# Shaping a minibinder against a LolA family protein

The surface that our binder covered was a stretch of β-strands and neighbouring loops on a LolA family protein from Pseudoteredinibacter. It was a mixed surface, with aliphatic and aromatic side chains lying among small polar ones. The binder, a helical protein of 66 residues, met it with three helices and its C-terminal tail.

The target sequence was: MKMLLTSLLTGVFFLSGTVCSDDIQTKLQQQLSGIEMSPQGQFRQENQLQGIPFPIKSSGQYEFSAGILSWKNLKPVESMLVLTENKVEQYIAGEKSFSVRAEQQPILRTINQLFLSLFEHDWQALSENFELQLIQHGEQWEVQMHPKQDALKAAILSARVYGDVKIRRFEFTKSNNDQTRIWFSDENK

The starting design was: SERKREIKKNLALNLKVIKERFGDSTGPVGDNYDKVVGLSERALASDEEDRMEYALDHAAFFLITF

Predicted structure:
Amino acid sequence: MKMLLTSLLTGVFFLSGTVCSDDIQTKLQQQLSGIEMSPQGQFRQENQLQGIPFPIKSSGQYEFSAGILSWKNLKPVESMLVLTENKVEQYIAGEKSFSVRAEQQPILRTINQLFLSLFEHDWQALSENFELQLIQHGEQWEVQMHPKQDALKAAILSARVYGDVKIRRFEFTKSNNDQTRIWFSDENK
Amino acid sequence: SERKREIKKNLALNLKVIKERFGDSTGPVGDNYDKVVGLSERALASDEEDRMEYALDHAAFFLITF
Repeated sequence: MKMLLTSLLTGVFFLSGTVCSDDIQTKLQQQLSGIEMSPQGQFRQENQLQGIPFPIKSSGQYEFSAGILSWKNLKPVESMLVLTENKVEQYIAGEKSFSVRAEQQPILRTINQLFLSLFEHDWQALSENFELQLIQHGEQWEVQMHPKQDALKAAILSARVYGDVKIRRFEFTKSNNDQTRIWFSDENK
Repeated sequence: SERKREIKKNLALNLKVIKERFGDSTGPVGDNYDKVVGLSERALASDEEDRMEYALDHAAFFLITF
């Protein structure tokens, strides 16, 4: 008698928990499955920093290949930022300006994974660290992202990804309320 | 000129924020901090528009990098 009641409660709890979590993440990936990030293109960026009443503007080119993101600033200063999961390196005039490894700053791995997952359009990987909400308006869409874990919440308040048939814009807000907005294009200019 | 005054104000403000956020930095970030602060302070002392605009570009670049 006690064994039968325990089994029924356990069975219901397992089914409810598993179905809800996995189904939502799988549906998001399916709904956005045909939407890609161009593997190379141009960007325009605005940074709104606390204590500075005007946005800092930058622009350049990017290339993503084989888990490596190359981020080439053309303005305001010409440079190359090379990002992998474990490392960020900056080059100015072909010479390495700095190199930081994830062993030196563990939060770097999480932030690098965010950018790399975005360029891989891997919504399931993003959902491991962020609660995702899809909003669609016809051919346009927005994914709102909120960190799940306290360590990540200490760095990032929220992020948003916008697009149509491709990812077009990325925005994020740091815990200190600094804001970054990035517009992507694949036009030759 | 009005443009020169605006550049000088923005450079001074960016420099203030850089010092507040990164003043105790070491390693590669500290090396970049020393360079950008030195460049910015020399440009402000010169009061030359072109030098201050160049420094403003590098101060802005530092802030978006780190």

All structures and binding outcomes here were computational estimates, and none was measured. Each candidate carried one binder mutation, made on the best design so far and compared with it.

## 1. p.Pro28Phe

We began in the binder's second helix, where Pro28 rested against the target's Phe98. Replacing it with phenylalanine left predicted binding about the same. The new ring touched target Ser97 as well as Phe98, while binder Phe61 lost contact with target Gln90. The gain and loss may have cancelled, and proline stayed.

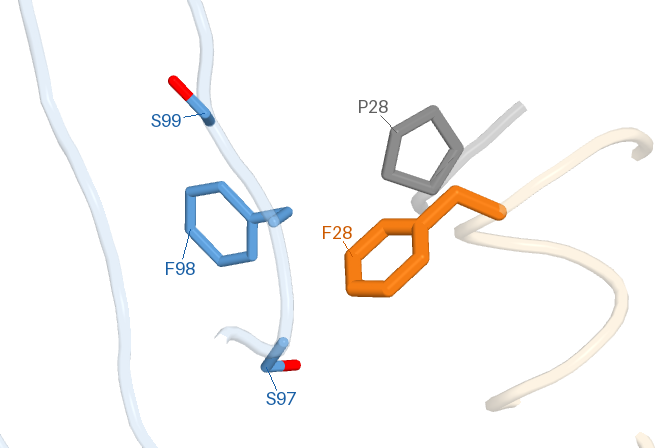
The p.Pro28Phe mutation beside target Ser97, Phe98 and Ser99, with the old side chain in gray, the new one in orange and target residues in blue. In every panel, a dashed line is a polar contact in that particular model; the text goes by what most predictions agree on, which may be fewer bonds.

## 2. p.Asn32Asp

One turn along, binder Asn32 formed a hydrogen bond with target Ser97. Aspartate in its place was expected to reduce affinity sharply. The bond disappeared, and the side chain lay against target Phe98 instead. Aspartate has nearly the shape of asparagine, so the likely trouble was a negative charge beside an aromatic ring, with no partner to offset the cost of shedding water.

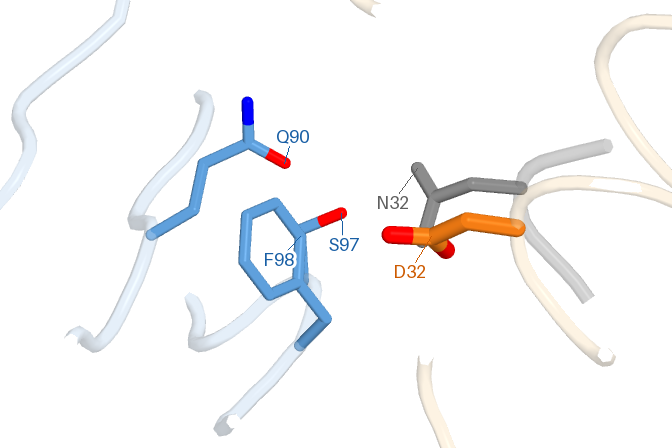
The p.Asn32Asp mutation with target Gln90, Ser97 and Phe98.

## 3. p.His58Leu

In the third helix, binder His58 leaned on target Val77. The leucine candidate badly underperformed in silico. Leucine still touched Val77, and such a nonpolar pairing would ordinarily look comfortable, so the contacts did not explain the result.

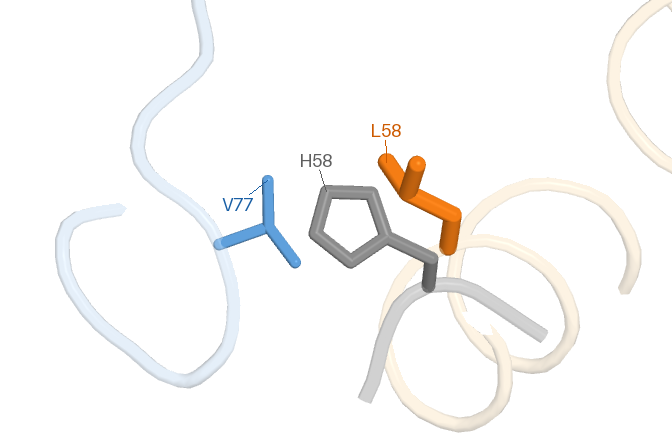
The p.His58Leu mutation next to target Val77.

## 4. p.Ile64Met

Near the end of that helix, binder Ile64 sat against target Asn47 and Ile56, both on strands. Methionine here was predicted to weaken binding. It kept Ile56 but traded Asn47 for target Ser58. A longer, more flexible chain perhaps filled this spot less snugly than branched isoleucine.

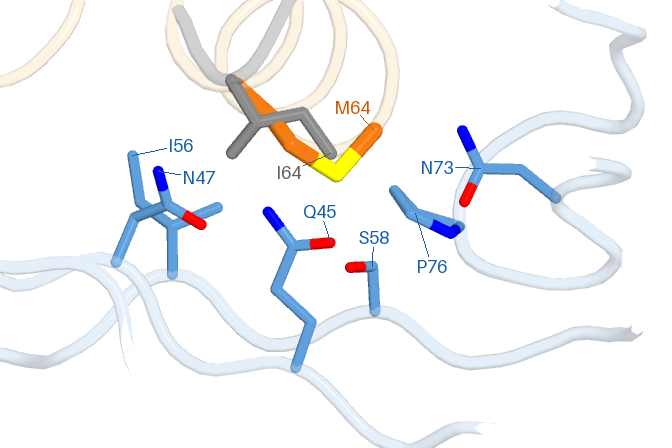
The p.Ile64Met mutation among target residues including Asn47, Ile56 and Ser58.

## 5. p.Ile64Thr

Next, the same isoleucine, lying against target Asn47 and Ile56, became threonine. This candidate also underperformed in silico. Both contacts survived, although neighbouring binder Thr65 came away from target Phe98. Threonine is branched like isoleucine but smaller and more polar, which suggested that nonpolar bulk mattered along with shape.

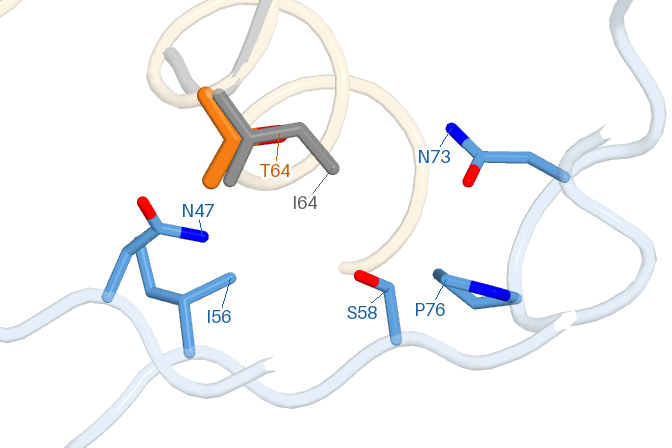
The p.Ile64Thr mutation with target Asn47, Ile56 and nearby residues.

## 6. p.Arg21Asp

Over in the first helix, binder Arg21 made a hydrogen bond to the backbone of target Gln50 and a salt bridge with target Asp178. Changing it to aspartate was predicted to weaken binding severely. The complex could no longer be modelled with confidence, so no new contacts could be read. Presumably a short acidic side chain could replace neither interaction, and it may have repelled Asp178.

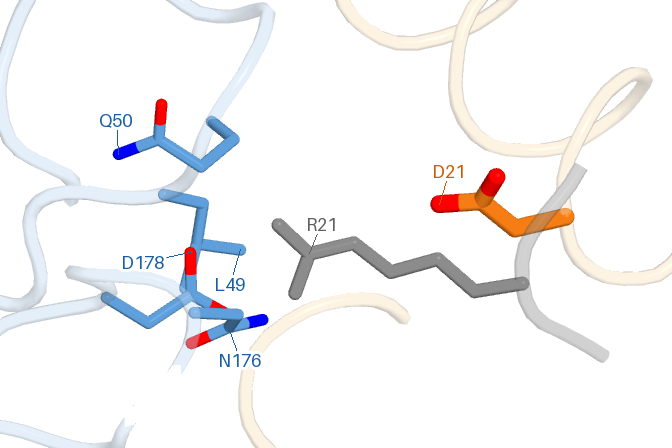
The p.Arg21Asp mutation near target Gln50 and Asp178.

## 7. p.Arg21Tyr

Tyrosine then took the place of the arginine that linked the binder to target Gln50 and Asp178. Expected affinity again fell steeply, and the binder's placement was again uncertain. Tyrosine is large and uncharged, so repulsion alone could not account for both results. The simpler inference was that this site needed arginine's positive charge and long reach as a hydrogen bond donor.

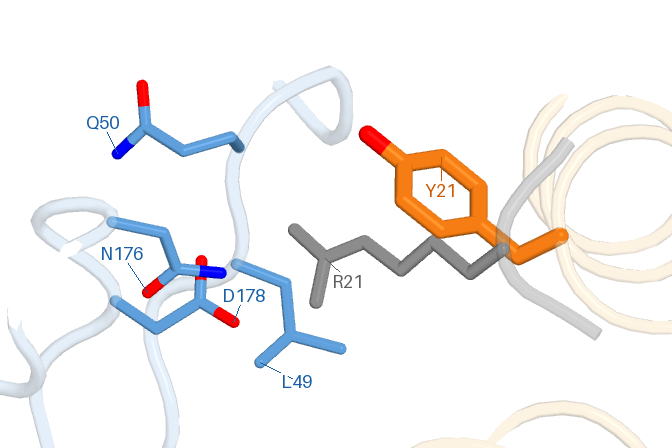
The p.Arg21Tyr mutation near target Gln50 and Asp178.

## 8. p.Ile64Arg

We returned to binder Ile64 and its contacts with target Asn47 and Ile56, this time with arginine. The mutation was expected to reduce affinity. Arginine still touched Asn47 and formed hydrogen bonds with target Gln45 and Asn73. However, both it and binder Leu63 lost Ile56, and binder Thr65 lost target Phe98. The new polar links apparently did not repay the lost packing.

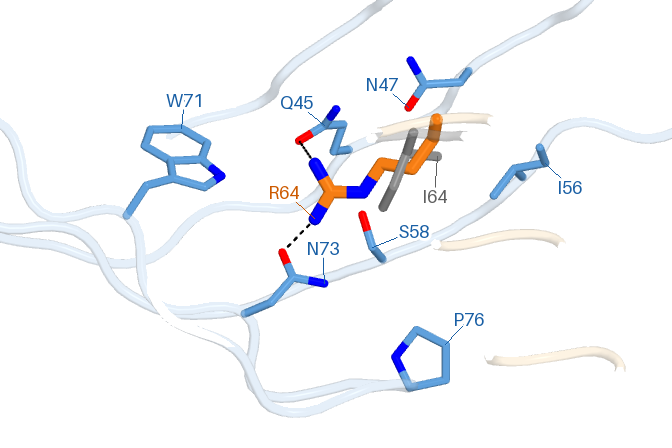
The p.Ile64Arg mutation among target residues including Gln45, Asn47, Ile56 and Asn73.

## 9. p.Asn32Phe

Here binder Asn32, the hydrogen bond partner of target Ser97, became phenylalanine. Predicted binding weakened, though less than with aspartate. The ring left Ser97 and settled against target Ile92. A rigid aromatic group may have been unable to stay close to Ser97, and its new contact seemed a poor substitute.

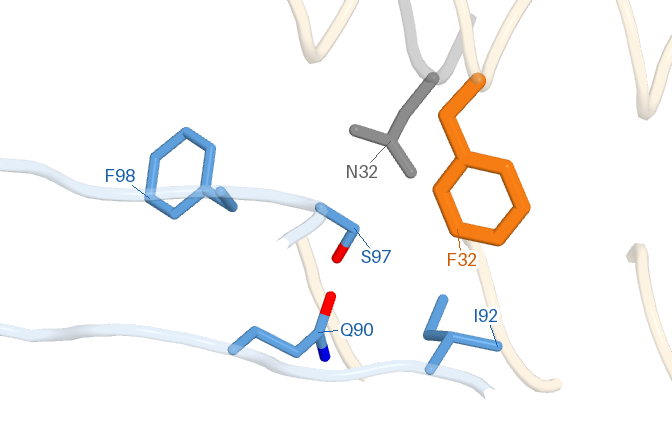
The p.Asn32Phe mutation with target Gln90, Ile92, Ser97 and Phe98.

## 10. p.Phe61Asn

Binder Phe61, in the third helix, spread across target Asn73, Val77, Ser79 and Gln90. With asparagine there, the candidate outperformed the starting design in silico and became the best design so far.

Asn61 kept the Val77 contact and formed a hydrogen bond with Ser79. Elsewhere, binder Thr65 gained a hydrogen bond to Gln90, and binder Pro28 reached target Val100. The old ring had covered mostly polar side chains without satisfying them, so a residue able to bond with this patch probably suited it better.

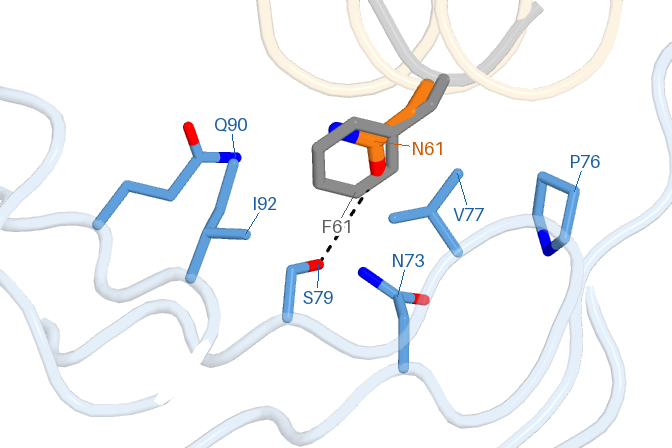
The p.Phe61Asn mutation among target residues including Asn73, Val77, Ser79 and Gln90.

## 11. p.Asn61His

The new Asn61, which touched target Val77 and bonded to target Ser79, was next exchanged for histidine. Expected affinity hardly moved. Histidine preserved both interactions and also lay against Ser79, while binder Pro28 lost target Val100 and binder Asn32 lost its bond to target Ser97. A ring was evidently acceptable here, perhaps provided it could bond to Ser79. Asparagine was retained.

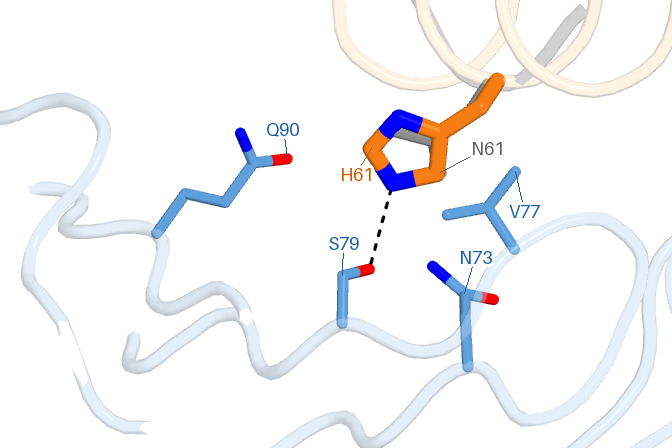
The p.Asn61His mutation with target Asn73, Val77, Ser79 and Gln90.

## 12. p.Pro28Phe

Binder Pro28 now rested on target Val100, and phenylalanine was tried in this altered setting. The candidate performed about as well in silico as the best design so far. The ring touched both target Phe98 and Val100, but once more a wider contact brought no clear benefit, and proline remained.

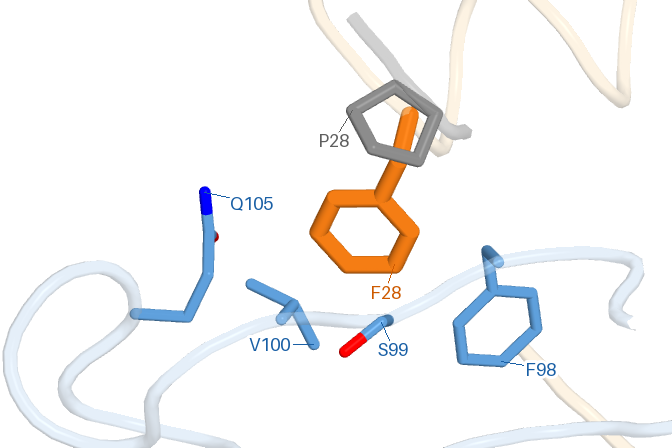
The p.Pro28Phe mutation with target Phe98, Ser99, Val100 and Gln105.

## 13. p.Val17Tyr

Binder Val17, in the first helix, nestled against Gly51 and Ile52 in a target loop. Tyrosine was predicted to weaken binding greatly. It touched target Leu49, Gln50 and Ile52 and formed a hydrogen bond with target Asp178, but binder Leu13 lost its hold on Ile52. The large ring probably disturbed a close fit between helix and loop, and it may have crowded the partners of binder Arg21.

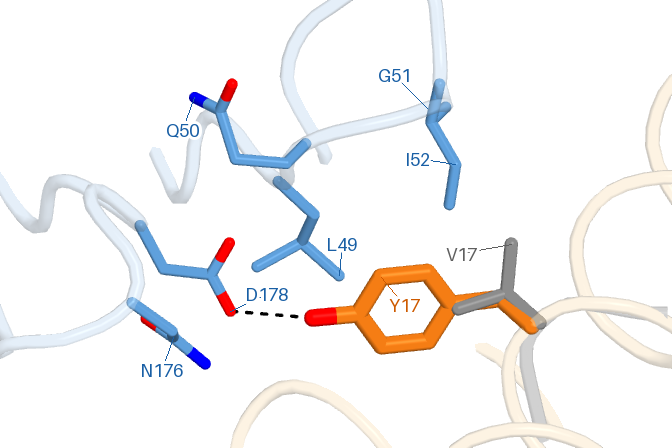
The p.Val17Tyr mutation among target residues including Leu49, Gln50, Ile52 and Asp178.

## 14. p.Asn10Gln

Earlier in that helix, binder Asn10 lay against target Phe54. Lengthening it to glutamine made no real difference to predicted binding. Glutamine touched the same ring, so the extra methylene seemed to add nothing useful. Asparagine stayed.

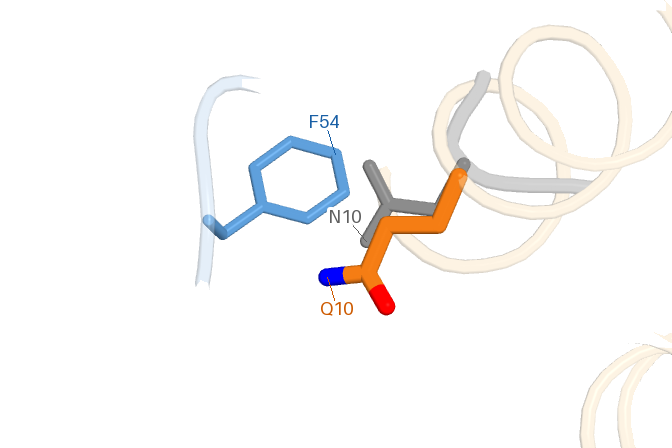
The p.Asn10Gln mutation beside target Phe54.

## 15. p.Asn14Phe

Binder Asn14, one turn away, only grazed target Ile52 and Phe54. Phenylalanine at this position was expected to enhance affinity substantially, and the candidate became the best design so far.

The ring fitted against target Ile52, Phe54 and Ile56, although binder Leu13 gave up its contact with target Pro53. A small polar residue had been facing a hydrophobic cluster, and filling that space probably buried nonpolar surface on both proteins.

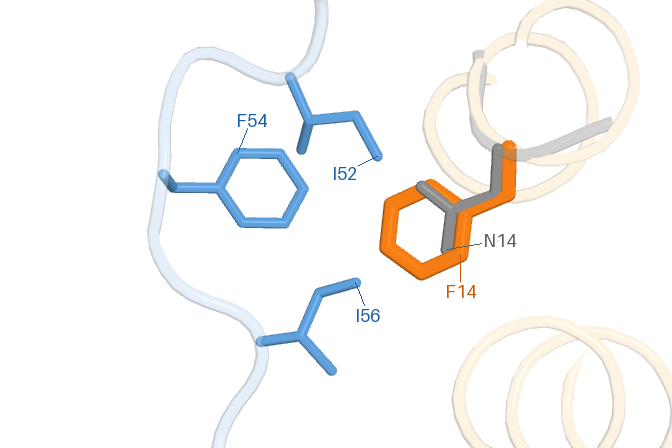
The p.Asn14Phe mutation with target Ile52, Phe54 and Ile56.

## 16. p.Asn32Met

In this design, binder Asn32 formed hydrogen bonds with both the backbone and side chain of target Ser97. Methionine left expected affinity essentially unchanged and was not carried forward. It made no such bonds but lay along Ser97 and target Phe98. The hydrogen bonds therefore looked replaceable, at least in this background. Unlike aspartate and phenylalanine, methionine stayed in touch with Ser97, which may explain why it was tolerated.

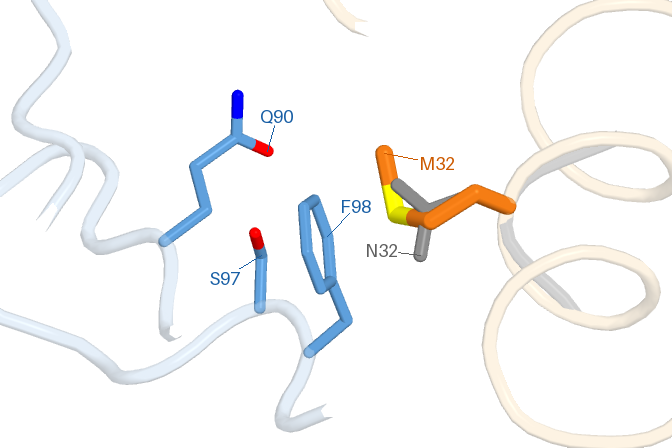
The p.Asn32Met mutation with target Gln90, Ser97 and Phe98.

## 17. p.Phe66Asp

At the binder's C-terminus, Phe66 lay against target Phe98. The aspartate candidate underperformed in silico. Its side chain only brushed target Gln90 and Phe98, and binder Thr65 also lost Phe98. A short, charged group was probably a poor replacement for aromatic cover over that ring.

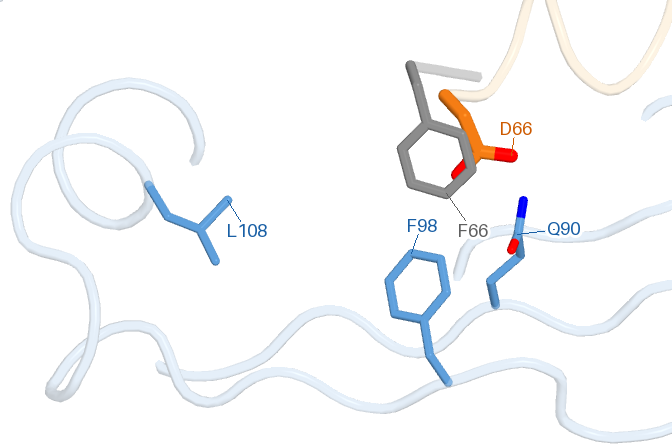
The p.Phe66Asp mutation with target Gln90, Phe98 and Leu108.

## 18. p.Ile64Glu

Binder Ile64, still set against target Asn47 and Ile56, was changed to glutamate. This was predicted to weaken binding. Glutamate touched target Gln45 and formed hydrogen bonds with target Asn47, Ser58 and Asn73, while binder Asn61 gained one with target Gln90. Yet the Ile56 contact was gone. As with arginine, added hydrogen bonds apparently could not replace a well-fitted nonpolar side chain.

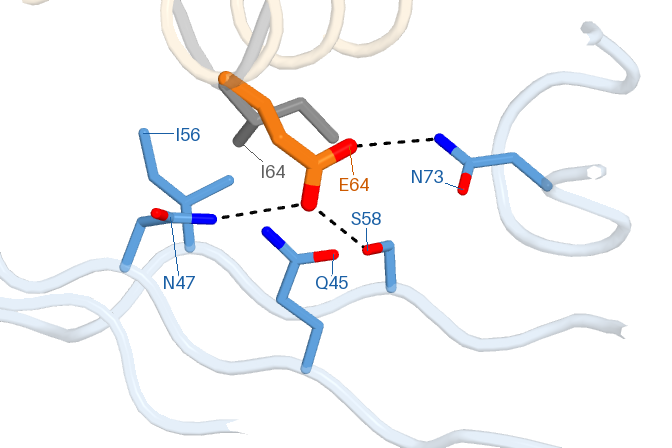
The p.Ile64Glu mutation with target Gln45, Asn47, Ile56, Ser58 and Asn73.

## The resulting design

The best design overall was p.Asn14Phe/p.Phe61Asn. It far outperformed the starting design in silico, and its interface was modelled with confidence.

Its sequence was: SERKREIKKNLALFLKVIKERFGDSTGPVGDNYDKVVGLSERALASDEEDRMEYALDHAANFLITF

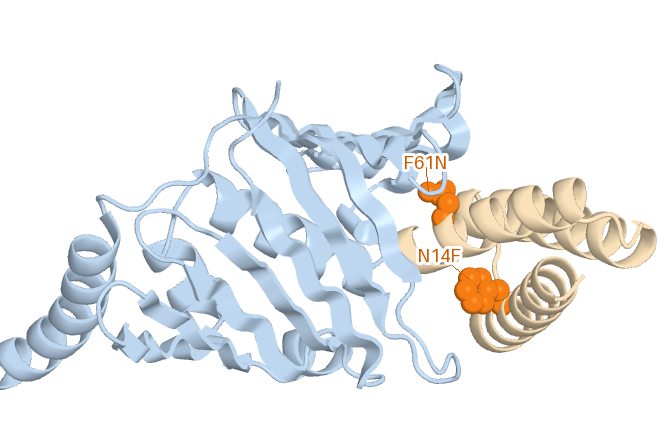
The whole final complex, with the target in pale blue, the binder in pale orange and the side chains changed by p.Asn14Phe/p.Phe61Asn as orange spheres.

## What this target wanted from a binder

Along the binder's first helix, the predictions favored an aromatic residue at position 14 to meet target Ile52, Phe54 and Ile56. They also favored compact valine at 17 and arginine at 21, facing target Gln50 and Asp178.

In the third helix and tail, they favored a polar residue at 61 that could bond to target Ser79, histidine over leucine at 58, branched nonpolar isoleucine at 64, and phenylalanine at 66 against target Phe98. Binder Leu13, Asp57, Leu63 and Thr65 also made contacts but were never varied. Positions 10 and 28 tolerated the alternatives tried, and 32 accepted a neutral side chain that stayed beside target Ser97.

The predictions argued against aspartate at binder positions 21, 32 and 66, either charge at 64, and aromatic rings at 17, 21 and 32. Extra hydrogen bonds were no guarantee of improvement. The computed gains came from matching each side chain to the patch it faced, polar against polar and nonpolar against nonpolar.